The target is a type II toxin-antitoxin system RelE/ParE family toxin from Bacteroidia.

Target sequence: MKNTCKVIWSFEAVDNLDAIINWLEKNWSEKEIKKFLLKLKNQIKIIQNQPLSFPKSQFIAARKSVLSKHLTIYYNYKEESIYILSIFDSRQALQKLIK

Starting nanobody (VHH) binder, numbered sequentially: QVQLVESGGGLVQPRGSLRLSCAASGFFFRYSDFSWYRQAPGKEREMVSTIKASDDSTNYSDSVKGRFTISRDNAKNTVYLHMNSLKPEDTAVYYCNADLLGYRPWGQGTQVTVSS

Co-folded model of the target and the binder:
Amino acid sequence: MKNTCKVIWSFEAVDNLDAIINWLEKNWSEKEIKKFLLKLKNQIKIIQNQPLSFPKSQFIAARKSVLSKHLTIYYNYKEESIYILSIFDSRQALQKLIK
Amino acid sequence: QVQLVESGGGLVQPRGSLRLSCAASGFFFRYSDFSWYRQAPGKEREMVSTIKASDDSTNYSDSVKGRFTISRDNAKNTVYLHMNSLKPEDTAVYYCNADLLGYRPWGQGTQVTVSS
Repeated sequence: MKNTCKVIWSFEAVDNLDAIINWLEKNWSEKEIKKFLLKLKNQIKIIQNQPLSFPKSQFIAARKSVLSKHLTIYYNYKEESIYILSIFDSRQALQKLIK
Repeated sequence: QVQLVESGGGLVQPRGSLRLSCAASGFFFRYSDFSWYRQAPGKEREMVSTIKASDDSTNYSDSVKGRFTISRDNAKNTVYLHMNSLKPEDTAVYYCNADLLGYRPWGQGTQVTVSS
């Protein structure tokens, strides 16, 4: 459908997702991971339906959509496409700083 | 980076069989839907078969139903396409495609040639 926004993932966002899933696999069951992925899928659908409804970030040229206490999707909307720029995980960011 | 690597293509006689493989990274493999597509010279790429991550349900194009079977092996992070009763019309480059949350990487393809 030409009214359906395409979803385009940056390489950084794919790497972010990889890191998040690797952490989840160490701490959660496959069933719990599938629930998380469904929640993420549903949030992306909300973004596709209302791409301009989420606030702009003050610090980078992106909109942000909060998925949970620890996870935020950063994206842009351009030319009827959603560009997933990063998925920020505050737990992994803090862990990298401590190391 | 996630990479899809197809293998198993080749030259085969009519009514012969081939098994194609598509290998992916472990996390990406387990949570992705997988599809096989094919493209014959001068034609558009067309869907052949799909397998869903959620429940392993499968779907086939009418042209391959009853002859081709898609399956996945989670221990090897590999999707297979078992092709039986091959016809010259099945000659094409076969591509593996995955879908995770709208991220849709393609493999480089593997050539299948069914001689006449």

All structures and binding effects described here are computed rather than measured.

With F27L and Y31L in CDR1 and G102R in CDR3, predicted binding falls sharply relative to the starting design, which is the first baseline. Leu31 keeps the packing of Tyr31 against target Ile21, Ile33, Lys34 and Leu37 but cannot hydrogen-bond to Glu25. Leu27 loses target Asp18, and Arg102 packs against target Val7. The missing hydrogen bond may contribute, although no mutation is isolated.

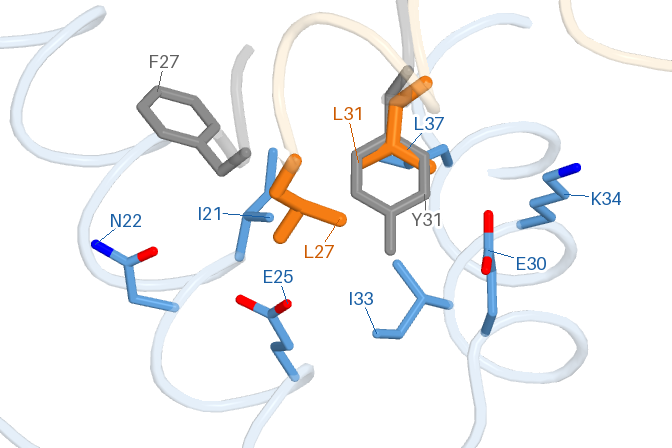
Y31L and F27L near target Ile21, Glu25 and Lys34, with old side chains gray, new ones orange and target residues blue. Throughout, dashed lines are the polar contacts of just the one model drawn; the text goes by what most predictions agree on, which may be fewer bonds.

The next variant introduces A53S in CDR2, and predicted binding is essentially unchanged. Ala53 only grazes target Lys34, and Ser53 has no stable partner, so the added hydroxyl appears to offer nothing. The baseline stands.

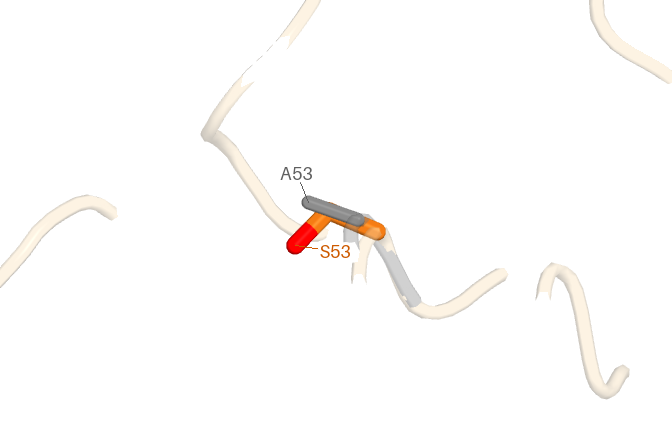
A53S, with no target residue close enough to be drawn.

Combining F27L, Y31L and L101N strongly disfavors binding in the model. No reliable pose emerges, so new contacts are unknown. In the baseline, binder Leu101 lies against target Trp9, Leu17, Leu40 and Lys41, a largely nonpolar site that probably suits an amide poorly. Both CDR1 mutations, however, also occur in the first variant.

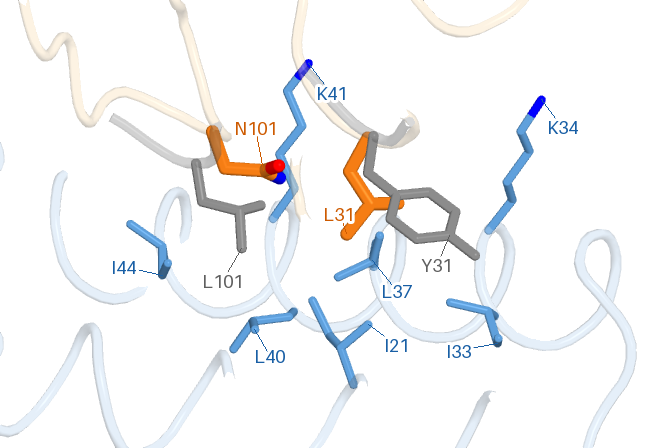
L101N and Y31L, laid onto the baseline pose, near target Ile21, Leu37 and Leu40.

If F27Y, R30Y and G102Y are made, predicted binding stays about level. Tyr27 hydrogen-bonds to target Asp18 and Asn22. Tyr102 packs against target Val7, Lys41, Ile44 and Lys45, a surface that glycine leaves mostly uncovered. Tyr30, however, forfeits the salt bridge from Arg30 to target Glu25. Gains and losses may cancel, and the baseline is retained.

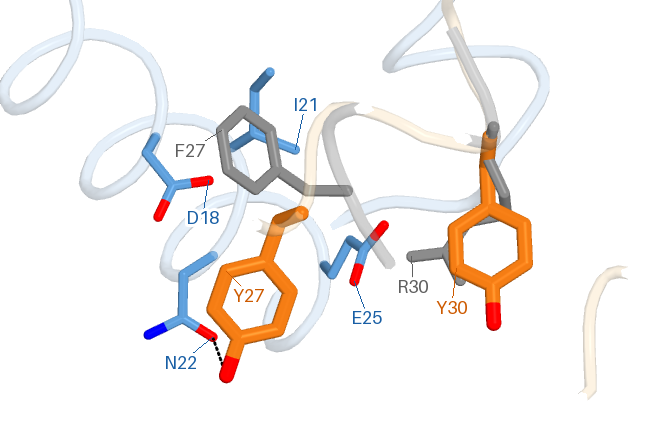
F27Y and R30Y near target Asp18, Asn22 and Glu25.

The binder next receives A53P and G102V, and the predicted outcome is a decline. Pro53 makes no lasting contact, Val102 reaches only target Val7, and binder Leu100 loses its hold on target Leu17. Both mutations restrict backbone freedom, so either could disturb its loop.

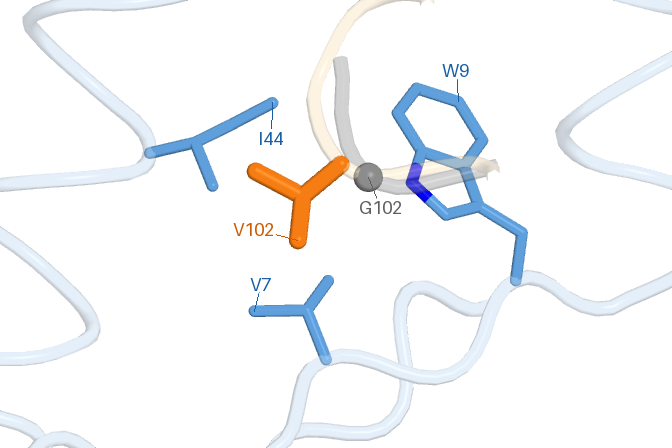
G102V near target Val7, Trp9 and Ile44.

F28I and Y31W in CDR1 together favor predicted binding. Trp31 preserves the packing of tyrosine and the hydrogen bond to target Glu25, while its larger ring also reaches Glu30. Neither side chain at binder position 28 has a stable contact, and binder Gln1 leaves target Phe11. The indole is the likelier source of the gain, though it is not tested alone. This variant becomes the baseline.

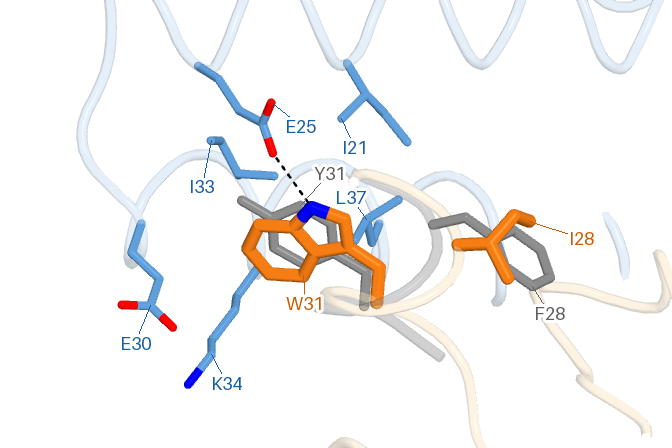
Y31W and F28I near target Ile21, Glu25, Glu30 and Leu37.

With L100Y alone in CDR3, predicted binding goes down. Tyr100 keeps the leucine's contact with target Leu17, adds Ile21 and hydrogen-bonds to Asp18. Binder Phe27, however, loses all of these residues, while Ile28 moves onto target Asp18 and Ile21. The tyrosine seems to compete with CDR1 for space, and the baseline stays.

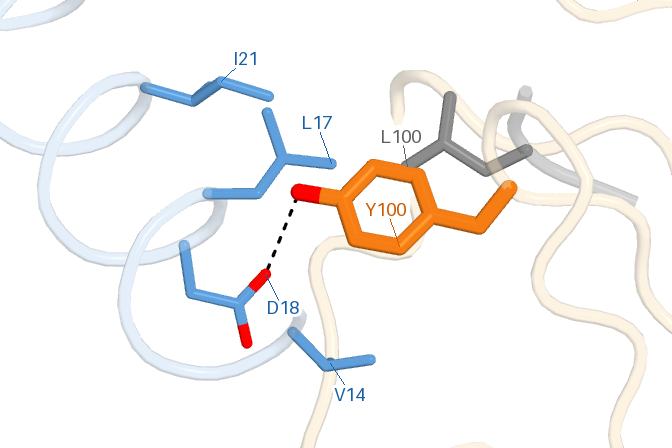
L100Y near target Leu17, Asp18 and Ile21.

The next variant combines L100Y, L101A and G102F, and the predicted result is an improvement. Tyr100 again hydrogen-bonds to target Asp18, and binder Ile28 takes over from Phe27, now with a backbone hydrogen bond to that aspartate. Ala101 gives up some packing but keeps the backbone hydrogen bond to target Trp9. Phe102 covers target Val7, Ile44, Lys41 and Lys45, the lysines offering long aliphatic stems. Since L100Y alone is unfavorable, the gain presumably depends on one or both of its companions. All three mutations are carried forward.

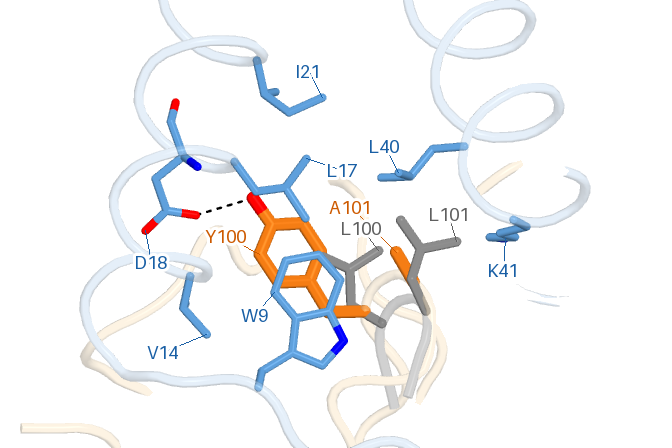
L101A and L100Y near target Trp9, Leu17, Asp18 and Leu40.

F27K, I28N and Y103M together strongly disfavor predicted binding. Lys27 forms a salt bridge with target Asp18, but Asn28 loses the packing and backbone hydrogen bond of Ile28, and Tyr100 also releases Asp18. Met103 retains target Trp9 but not Val14. The new ion pair apparently cannot offset these losses.

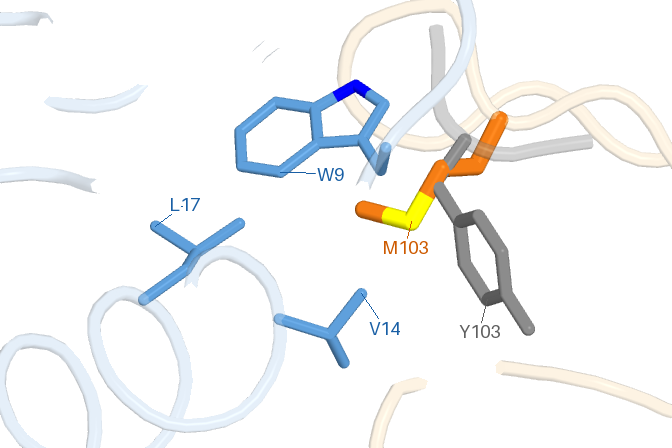
Y103M near target Trp9, Val14 and Leu17.

If I28T, R30E and Y100R are introduced, predicted binding weakens. The binder adopts a different pose, with Thr28 and Arg100 engaging target Glu25 instead of Asp18. Arg100 also lies near the like charge of target Lys34. Binder Glu30 cannot maintain the baseline salt bridge from Arg30 to target Glu30. The new pairing seems a poor substitute for the old one.

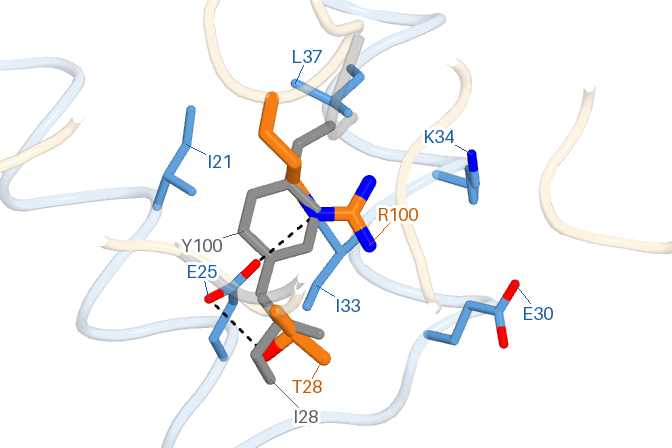
Y100R and I28T near target Glu25 and Lys34, with the old binder laid onto the new pose.

Another variant carries I28N, Y100K and Y103L, and the predicted outcome is a steep decline. The pose shifts: Asn28 turns to target Glu25, Lys100 finds no stable partner, and Leu103 trades target Trp9 and Val14 for Ile8. Binder Ala101 loses its backbone hydrogen bond to target Trp9, suggesting that CDR3 has slipped from its anchor.

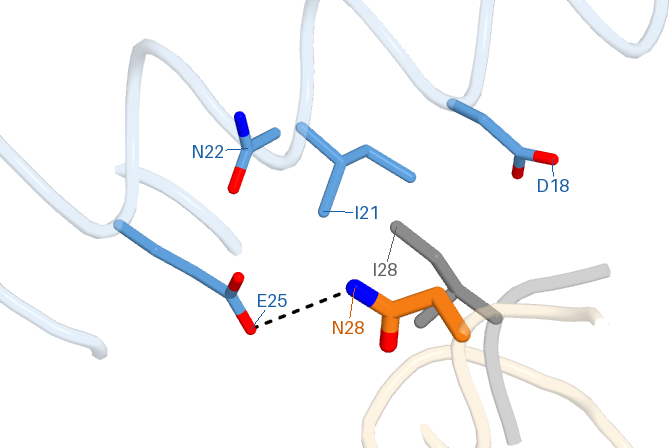
I28N near target Asp18, Ile21 and Glu25.

The combination of I28V, S54A in CDR2 and F102V heavily disfavors binding in the model, and no dependable pose results. Valine is probably too short to cover the surface from target Val7 to Lys45 as Phe102 does. Binder Ser54 contacts target Lys34 through a backbone hydrogen bond, so the cost of removing its hydroxyl is unclear.

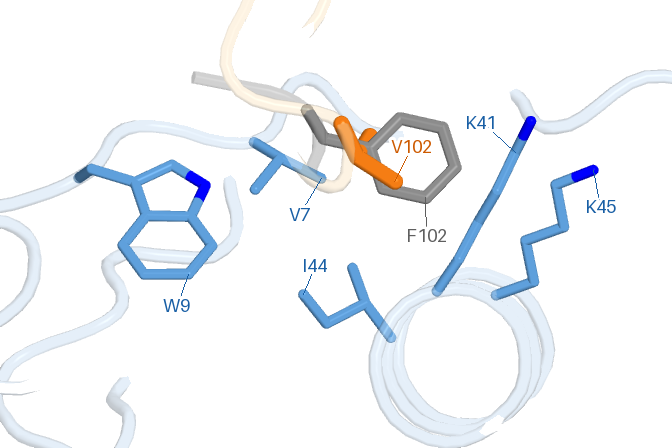
F102V near target Val7, Lys41, Ile44 and Lys45.

With G26N, S54T and Y103A, predicted binding drops sharply, and the binder cannot be placed with confidence. Alanine removes the ring that rests on target Trp9 and Val14, a plausible cause. Asn26 could also strain CDR1 where glycine skirts target Val14 and Asp18.

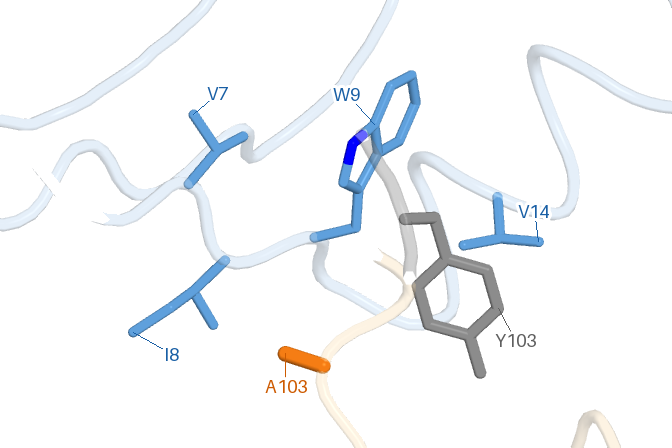
Y103A, laid onto the baseline pose, near target Trp9 and Val14.

The binder is next given R30N, Y100V and Y103E, and the predicted outcome is a large loss, again without a reliable pose. The mutations remove the groups that pair with target Glu30 and Asp18, and they put a carboxylate where a ring meets target Trp9 and Val14. Any of these could contribute.

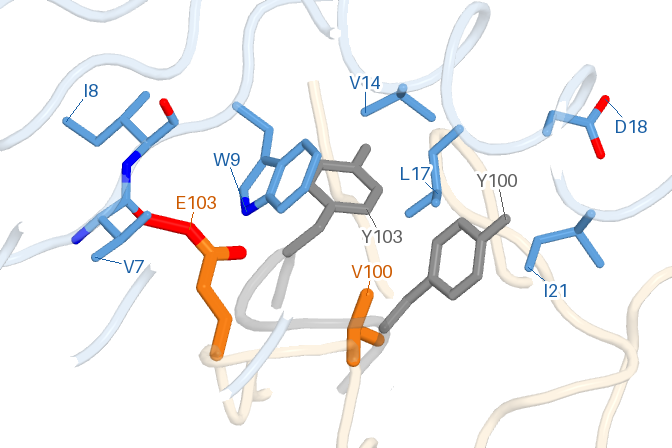
Y100V and Y103E near target Trp9, Val14, Leu17 and Asp18.

I28F, Y100L and F102I together strongly disfavor predicted binding and leave the pose undetermined. Leu100 lacks the hydroxyl that bonds to target Asp18, and Ile102 offers target Val7 and Ile44 no flat ring. All the new side chains are hydrophobic, which suggests that this property alone is insufficient.

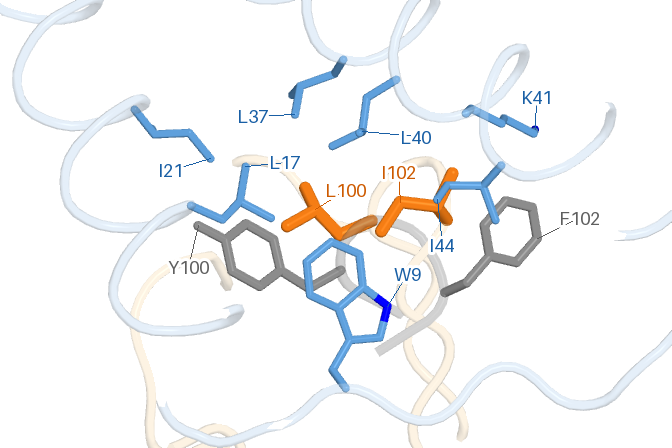
F102I and Y100L near target Leu17, Lys41 and Ile44.

If I28F is made alone, predicted binding also falls steeply. Phe28 keeps target Asp18 and Ile21 and extends to Asn22 and Glu25, but the backbone hydrogen bond to Asp18 disappears. Phenylalanine makes no stable contact here in the starting design, so its bulk may matter mainly once this position lies against the helix. This mutation could by itself account for the preceding result.

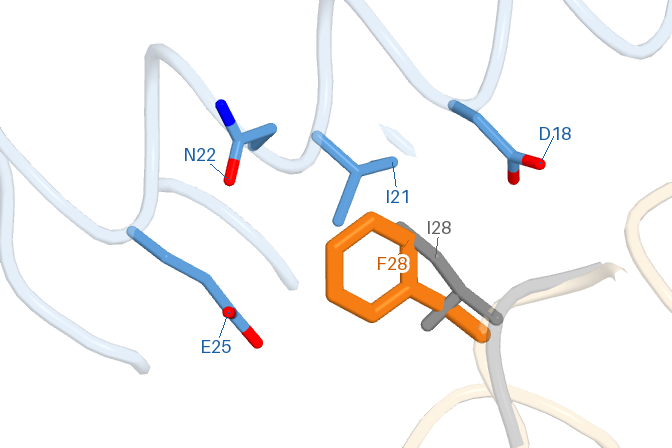
I28F near target Asp18, Ile21, Asn22 and Glu25.

A single change, Y103F, is made in CDR3, and the predicted outcome is an improvement. Phe103 keeps target Trp9 and Val14 and adds Phe11, which binder framework residue Val2 now also contacts. Removing the hydroxyl plausibly lets the ring settle into this nonpolar patch. The mutation is retained.

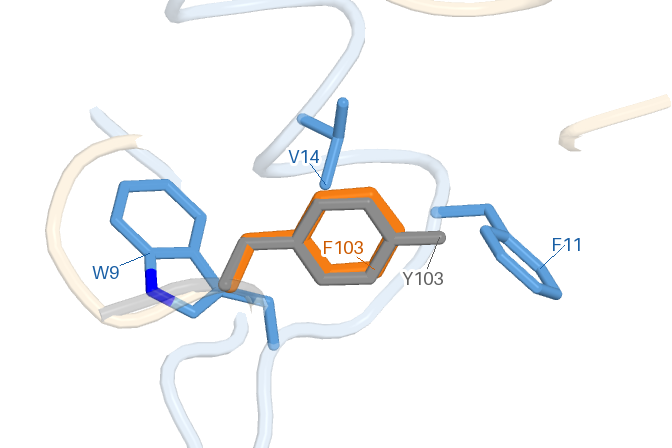
Y103F near target Trp9, Phe11 and Val14.

The best design carries F28I, Y31W, L100Y, L101A, G102F and Y103F. It has a confidently modelled interface and is predicted to bind far better than the starting design.

Final sequence: QVQLVESGGGLVQPRGSLRLSCAASGFIFRWSDFSWYRQAPGKEREMVSTIKASDDSTNYSDSVKGRFTISRDNAKNTVYLHMNSLKPEDTAVYYCNADYAFFRPWGQGTQVTVSS

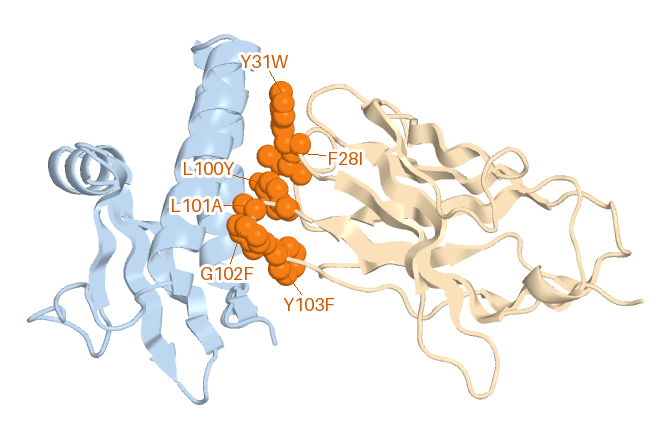
The final complex, with the target pale blue, the binder pale orange and side chains that differ from the start as orange spheres.

For this target, the predictions favor aromatic packing supported by well-placed hydrogen bonds. In CDR3, they favor Phe103 against target Trp9, Phe11 and Val14, the clearest individual gain, and a ring at position 102 across target Val7, Lys41, Ile44 and Lys45. Binder position 101 can be small while its backbone bonds to target Trp9. Tyr100 pairs with target Asp18, but is favored only alongside Ala101 and Phe102. In CDR1, the predictions favor compact, nonpolar Ile28 against target Asp18 and Ile21, Arg30 opposite target Glu30, and Trp31 covering target Ile21, Ile33, Lys34 and Leu37 while bonding to Glu25.

The predictions argue most directly against restoring phenylalanine at binder position 28. On evidence from combined mutations only, they also disfavor polar residues at 28, leucine at 31, charges at 100, aliphatic residues at 102 and loss of the ring at 103. Extra contacts appear to offer little when they displace a neighbor or cost a backbone hydrogen bond.